# Antibody Fv variants against a bacterial nuclease domain protein

The target is a bacterial Phage-Barnase-EndoU-ColicinE5/D-RelE like nuclease 2 domain-containing protein.

Target sequence: MITLFPCPYLQREVILTLEREQHITERHPDLLPQYKQYLAETLLKPLLMRRSRRANNALLFSRWFDEIRRGHYVVISVITDTVPNIHPWIITAHLSRRMSKGDIIWQRL

Starting Fv: VH: QVQLVQSGAEVKKPGASVKVSCKAFGYTFTKHNVHWVRQAPGQGLEWVGWIYPKYGFTNYAQKFQGRVTMTRDTSISTAYMELSRLRSDDTAVYYCARPNRRTLGLDIWGQGTMVTVSS VL: DIQMTQSPSSVSASVGDRVTIACRASESVNSSLNWYQQRPGKAPQLLIYAASSLYSGVPSRFSGSGSGTDFTLTINSLQPEDFATYYCQQDLIPPYTFGGGTKLEIK

Structure prediction before any mutation:
Amino acid sequence: MITLFPCPYLQREVILTLEREQHITERHPDLLPQYKQYLAETLLKPLLMRRSRRANNALLFSRWFDEIRRGHYVVISVITDTVPNIHPWIITAHLSRRMSKGDIIWQRL
Amino acid sequence: QVQLVQSGAEVKKPGASVKVSCKAFGYTFTKHNVHWVRQAPGQGLEWVGWIYPKYGFTNYAQKFQGRVTMTRDTSISTAYMELSRLRSDDTAVYYCARPNRRTLGLDIWGQGTMVTVSS
Amino acid sequence: DIQMTQSPSSVSASVGDRVTIACRASESVNSSLNWYQQRPGKAPQLLIYAASSLYSGVPSRFSGSGSGTDFTLTINSLQPEDFATYYCQQDLIPPYTFGGGTKLEIK
């Protein structure tokens, strides 16, 4: 089973597989399953996109939500591997109180 | 057949605004971004921005931030680009274009709208 | 913003020649690189997407290669209809910047 999230900034849908969702739930129980809708909102209208320092083919999408535990960023790591027929996919996601350092590609003003 | 049809040429004075329309035919308008790209006479292509018609989200090149507004009317499958406080260096052909959802390249282009800004 | 630099700015060639056009990105765009052909007075037309994939209906004499920062469009055995201006564009992240163009002229 997969979930498809629209992402206008990538001009295509981003995949979350059941396996990846379970992985995120196990590693980040403060995010999933209860805040899954915020993954969708972050990919629809991110505040910040960064290139991952850990993987050249990964982008980080970040958005702040006041209502998540008195304010956190949702941070989503998306693999953008360039095979034309493969959708981008979520490798992991987490909550953060701080904007992590990285190579900022784009920031909403 | 899939196509984008733009409004006609415009002549404006410096300080005015222009609004160009782009009507989509033959595809689901809300499923594709609409990009705007301009080309000054004898010059290259310059990306202005895009709109996502389903929600009206926009992304503008920094150069145009504060002067460009992109909107749409989904009931008539039409995108709009308005550029305000026009200057002579805004003289260009303005294209709308649609990305292919699978390949992402801009595979359908409007015919272009010439906007001339002169005193 | 990611800057796209094309070279050469113009090239003269004869029908039947092989031409190579280069495009360099200021930072990696992976394979998110498109090529467009623009004939005089016409809108651009998509030739190549994802660095190396031919768009539907494009003749096989066109090919694209490269990844990361360095990309090439190659036209084998030029035809009269190939005399046009060619643009690269990155589409990984906004703004989706174009190269400055390469005008291909008949010798």

Binder residues carry H: (heavy) or L: (light) and are numbered sequentially along each chain; target residues have no prefix. The site centers on P8 to E13, a loop running into a strand. The heavy chain covers this stretch and nearby L44, while the light chain also reaches R51, P84 and I105. All structures and binding effects here are computed estimates that experiments would have to confirm.

Each step edits the template, the best design so far.

## Step 1: L:P94D

L:P94D, in CDR-L3, is predicted to weaken binding greatly. The proline lightly touches Y9 and W106, and the aspartate variant cannot be placed reliably. A charge probably suits these aromatic neighbors poorly, and the loop may also miss proline's rigidity.

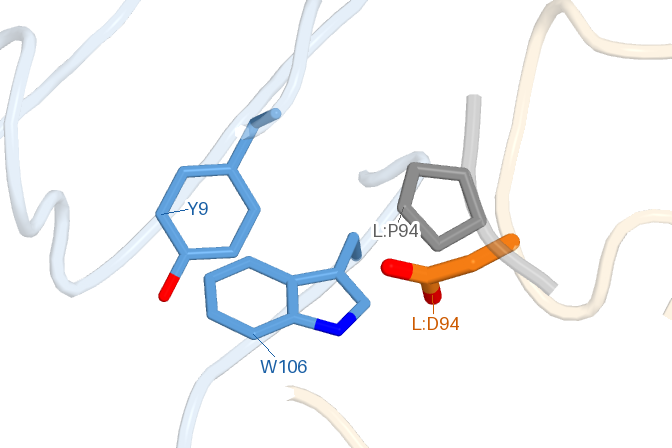
L:P94D near Y9 and W106, overlaid on the earlier pose, with the old side chain gray, the new one orange and target residues blue. In every panel, a dashed line is a polar contact in that particular model; the description keeps to bonds found in a majority of the models.

## Step 2: H:W50F

H:W50F, in CDR-H2, ranks lower. Tryptophan rests against P8 and Y9, whereas phenylalanine leaves the pose uncertain. The smaller ring may cover too little of this loop.

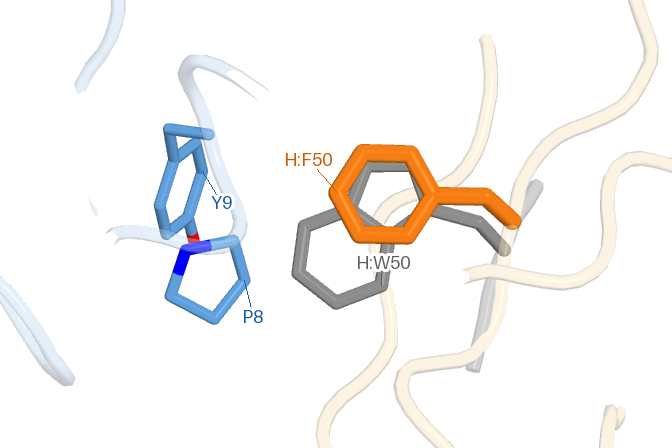
H:W50F beside target P8 and Y9.

## Step 3: L:I93V

With L:I93V in CDR-L3, the Fv is expected to be a much stronger binder and becomes the template. Valine keeps the I105 contact and adds M49, while neighboring L:P94 settles against Y9 and W106. Removing one carbon may let the loop sit closer to this hydrophobic patch.

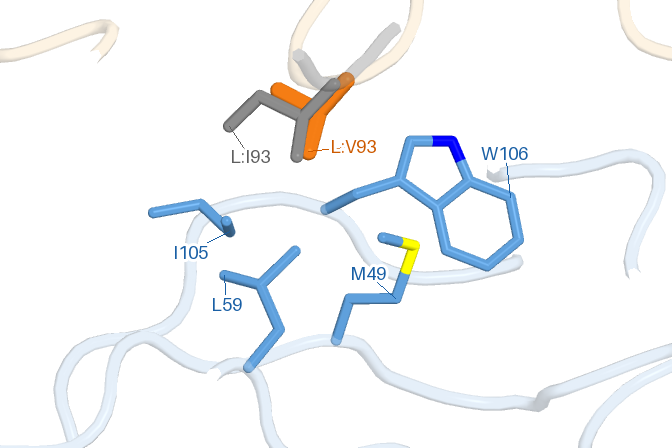
L:I93V among target M49, L59, I105 and W106.

## Step 4: L:S32R

L:S32R, in CDR-L1, ranks about the same and is not kept. Serine has no steady contact, and arginine only grazes D81. The opposite charges apparently never form a lasting salt bridge.

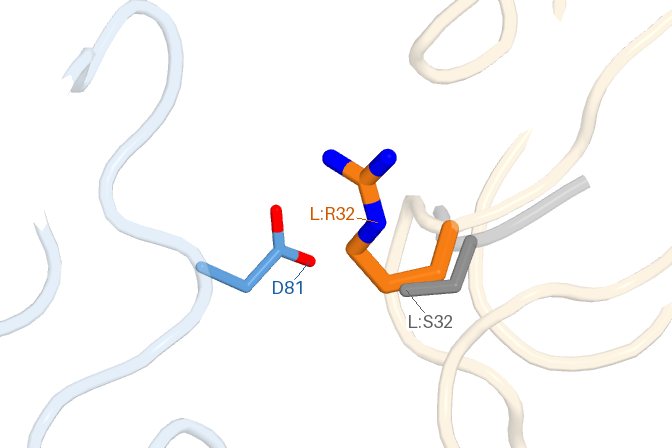
L:S32R near target D81.

## Step 5: L:S28W

The CDR-L1 edit L:S28W is predicted to destabilize the complex severely. Its backbone hydrogen bond to R51 survives and the ring lies against N56 and N57, but L:P94 loses W106. Accommodating the bulky ring may shift the light chain away from more useful packing.

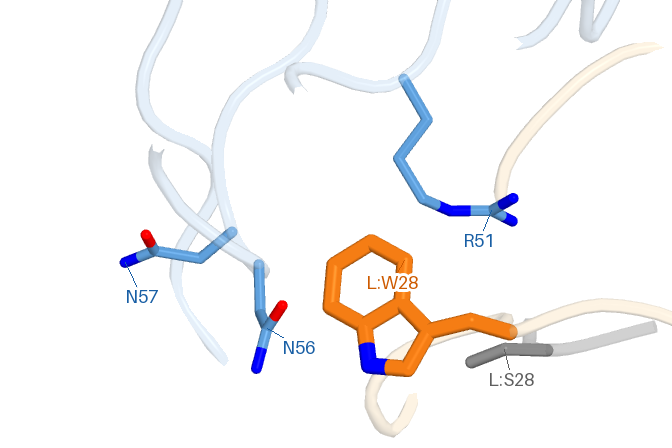
L:S28W with target R51, N56 and N57.

## Step 6: H:T103Y

H:T103Y, in CDR-H3, makes the Fv less likely to bind, by the model. Threonine brushes P84, while tyrosine finds no steady partner. So small a contact change does not clearly explain the drop.

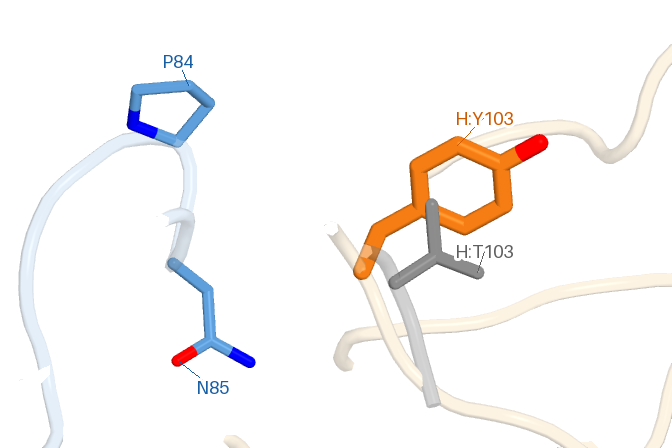
H:T103Y near target P84 and N85.

## Step 7: H:N59M

H:N59M, in CDR-H2, is predicted to weaken binding. Methionine keeps Y9 and adds W106; H:N33 also gains Q11, and L:P94 gains I105. However, H:L104 loses Q11, L:V93 loses M49 and L:P94 loses Y9. The longer side chain seems to rearrange the surrounding packing at a net cost.

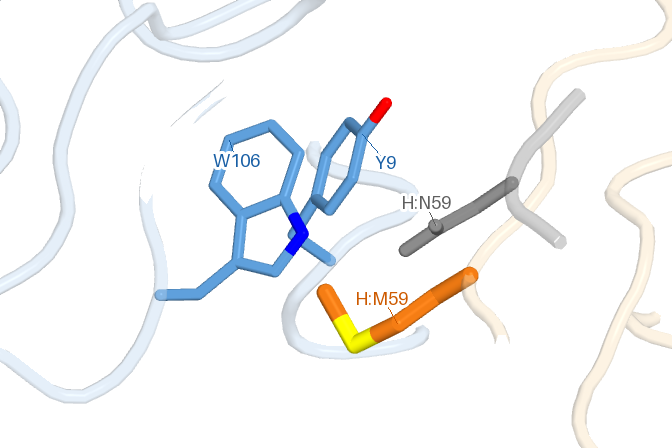
H:N59M beside target Y9 and W106.

## Step 8: H:F57V

H:F57V, in CDR-H2, is predicted to stabilize the complex and joins L:I93V in the template. Valine keeps phenylalanine's contact with L44 but gives up K45, and L:V93 loses M49. Meanwhile H:Y52 gains P6 and L44, suggesting that a smaller neighbor lets the tyrosine fit more closely.

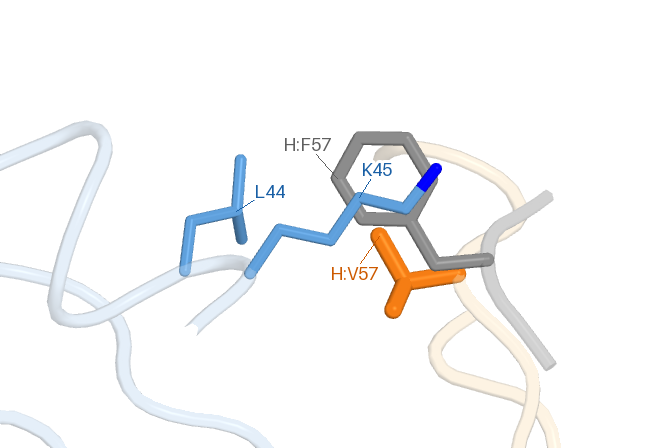
H:F57V beside target L44 and K45.

## Step 9: H:Y52N

The CDR-H2 variant H:Y52N ranks far lower. Tyrosine spans P6, P8 and L44, but asparagine reaches only P8, and H:N33 loses its packing there. H:Y55 picks up P6, which apparently cannot replace the ring's broad nonpolar contact.

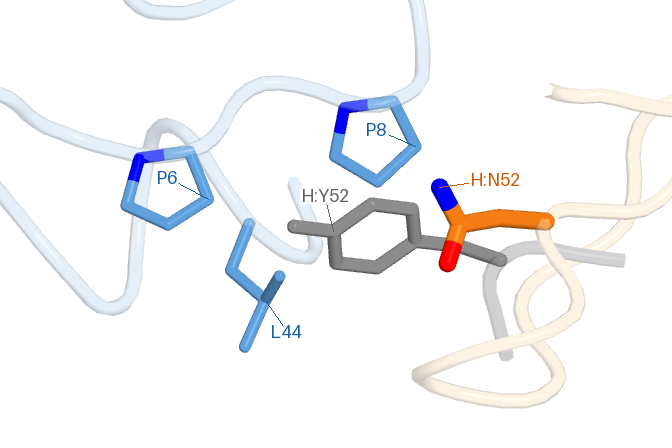
H:Y52N with target P6, P8 and L44.

## Step 10: L:S28I

L:S28I leaves predicted binding essentially unchanged, so the template stays. The hydrogen bond to R51 persists, as it comes from the CDR-L1 backbone. L:E27 loses its salt bridge to R51, suggesting that this pair is dispensable here.

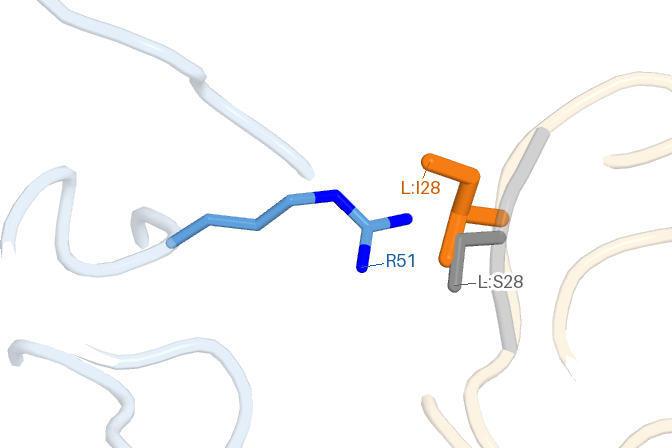
L:S28I beside target R51.

## Step 11: H:R102G

With H:R102G in CDR-H3, the Fv is about as likely to bind, by the model, and the edit is not kept. Arginine packs against and hydrogen bonds to N85, while its backbone bonds to R12. Glycine instead makes a backbone-to-backbone hydrogen bond with N85, which may compensate.

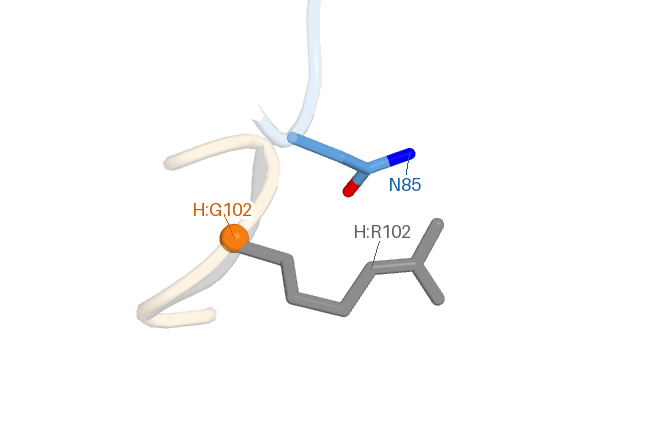
H:R102G beside target N85.

## Step 12: H:W50M

H:W50M is expected to give a much weaker binder. Without the CDR-H2 tryptophan against P8 and Y9, no dependable pose emerges. Together with H:W50F, this suggests that hydrophobicity alone is insufficient and that the broad, flat indole matters.

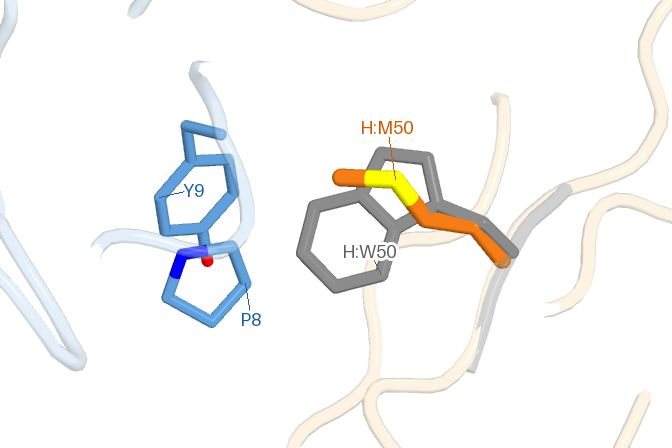
H:W50M with target P8 and Y9.

## Step 13: H:Y52Q

H:Y52Q is predicted to destabilize the complex sharply. The CDR-H2 ring covering P6, P8 and L44 is gone, and the variant's placement is too uncertain to assign contacts. Glutamine's extra length over asparagine seems to be no substitute for an aromatic surface.

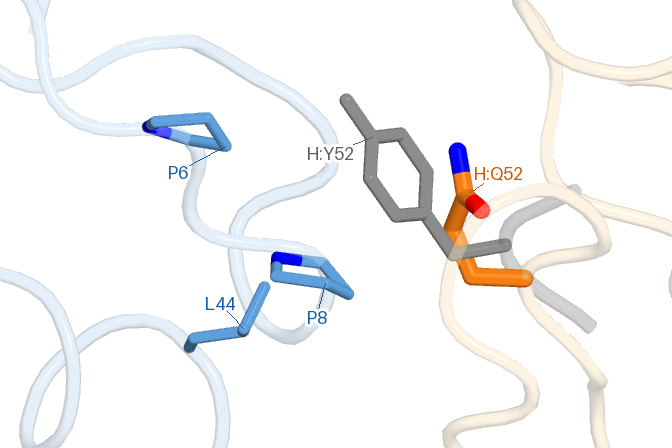
H:Y52Q near target P6, P8 and L44.

## Step 14: H:N33L

In CDR-H1, H:N33L ranks lower. Leucine keeps the packing against P8 and adds Q11, and H:Y55 gains P6. It cannot make asparagine's hydrogen bond to the P8 backbone, however, which is probably worth more than the added packing.

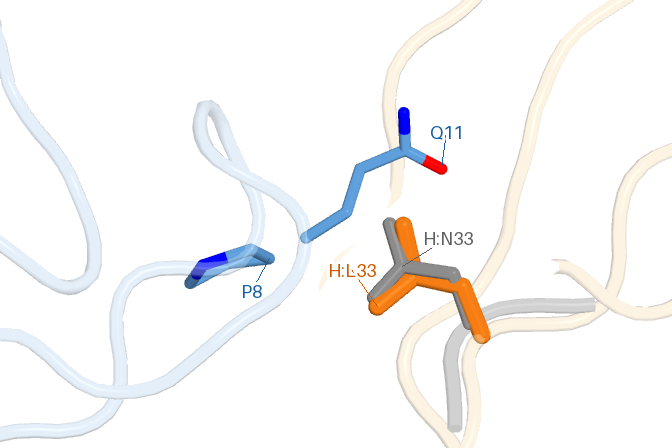
H:N33L beside target P8 and Q11.

## Step 15: L:S28M

L:S28M ranks about level with the template and is set aside. Like serine and isoleucine, methionine contacts R51 through the CDR-L1 backbone, so its side chain appears to contribute little.

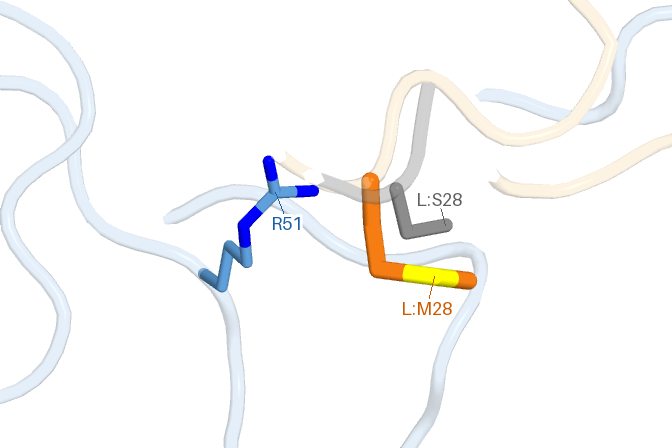
L:S28M near target R51.

## Step 16: L:L92K

L:L92K, in CDR-L3, leaves the Fv far less likely to bind, by the model. Leucine lightly contacts Y9, R51 and L59, while lysine holds no steady contact. The hydrogen bonds from L:S28 to R51 and from H:R102 to N85 disappear, as does H:N33 packing against P8. A positive charge near R51 may unsettle the wider interface.

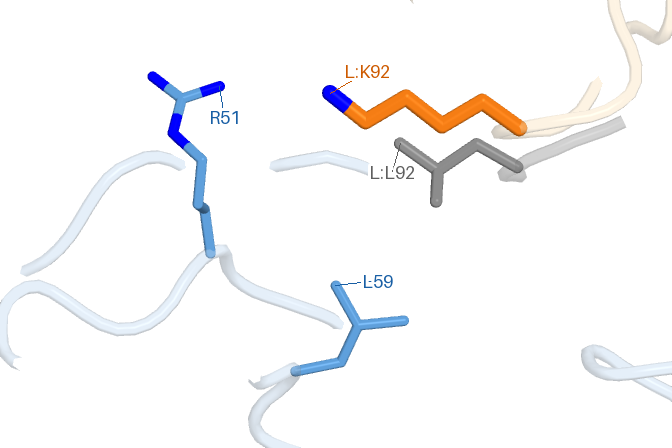
L:L92K with target R51 and L59.

## Step 17: L:S32K

Predicted binding hardly changes with L:S32K in CDR-L1, and the template keeps serine. Lysine skims T80 where serine has no steady partner, and L:V93 gains W106. Neither contact appears to add much.

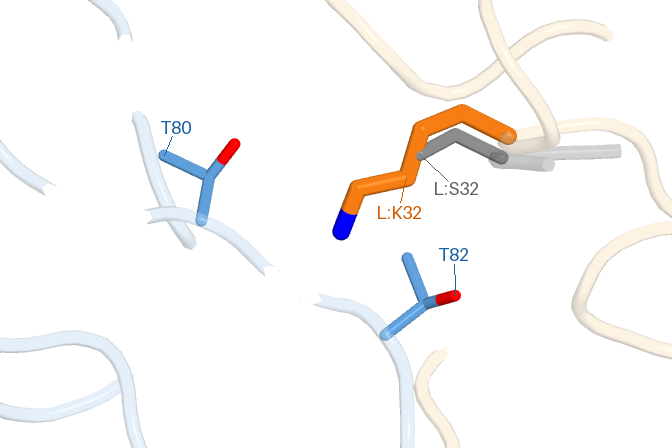
L:S32K near target T80 and T82.

## Step 18: L:L92R

L:L92R is predicted to weaken binding. In place of leucine's light CDR-L3 contacts, arginine hydrogen bonds to the N56 backbone but brings its charge close to R51. H:R102 also loses its hydrogen bond to N85. Repulsion plausibly hurts both basic variants, with the new bond perhaps softening the cost for arginine.

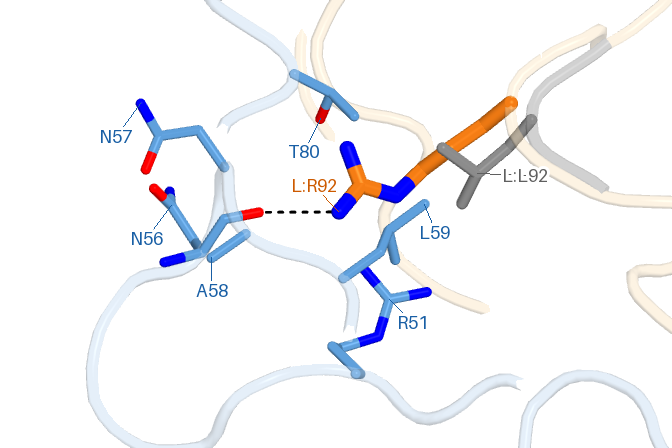
L:L92R among target R51, N56, N57, A58, L59 and T80.

## The design with L:I93V and H:F57V

The best design in the series carries L:I93V and H:F57V. It ranks far higher than the start, and its interface is predicted with confidence.

Final Fv: VH: QVQLVQSGAEVKKPGASVKVSCKAFGYTFTKHNVHWVRQAPGQGLEWVGWIYPKYGVTNYAQKFQGRVTMTRDTSISTAYMELSRLRSDDTAVYYCARPNRRTLGLDIWGQGTMVTVSS VL: DIQMTQSPSSVSASVGDRVTIACRASESVNSSLNWYQQRPGKAPQLLIYAASSLYSGVPSRFSGSGSGTDFTLTINSLQPEDFATYYCQQDLVPPYTFGGGTKLEIK

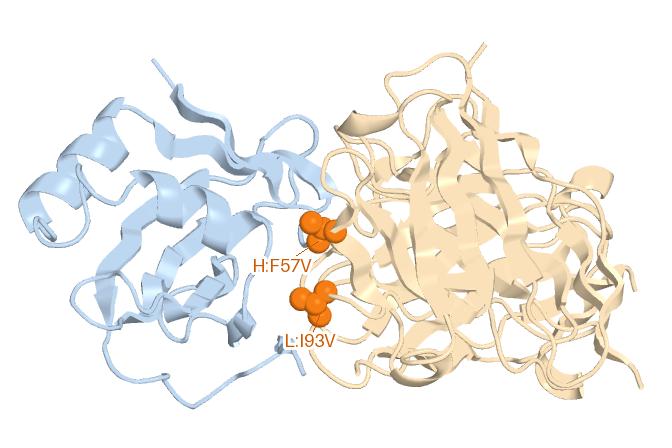
The final complex, with the target pale blue, the binder pale orange, and the L:V93 and H:V57 side chains as orange spheres.

## What this target wants from a binder

The predictions favor large aromatic side chains around P8: tryptophan at H:50 against P8 and Y9, and tyrosine at H:52 across P6, P8 and L44. Beside them, they favor asparagine at H:33, which hydrogen bonds to the target backbone. H:H35 bonding to Q11, L:Y96 bonding to the Y9 backbone and H:R101 pairing with E13 add polar contacts, although no edit tests them.

Flanking this core, the model prefers compact side chains: valine at H:57 against L44, valine at L:93 against I105, and proline at L:94 against Y9. It also prefers leucine at L:92, asparagine at H:59 and threonine at H:103 to the replacements tried. There is more freedom at L:32 and H:102, and at L:28, where serine, isoleucine and methionine rank alike.

The predictions argue against shrinking the central aromatics, placing a positive charge at L:92 near R51, or putting aspartate at L:94. They also disfavor new packing that costs existing contacts, as with tryptophan at L:28, methionine at H:59 and leucine at H:33.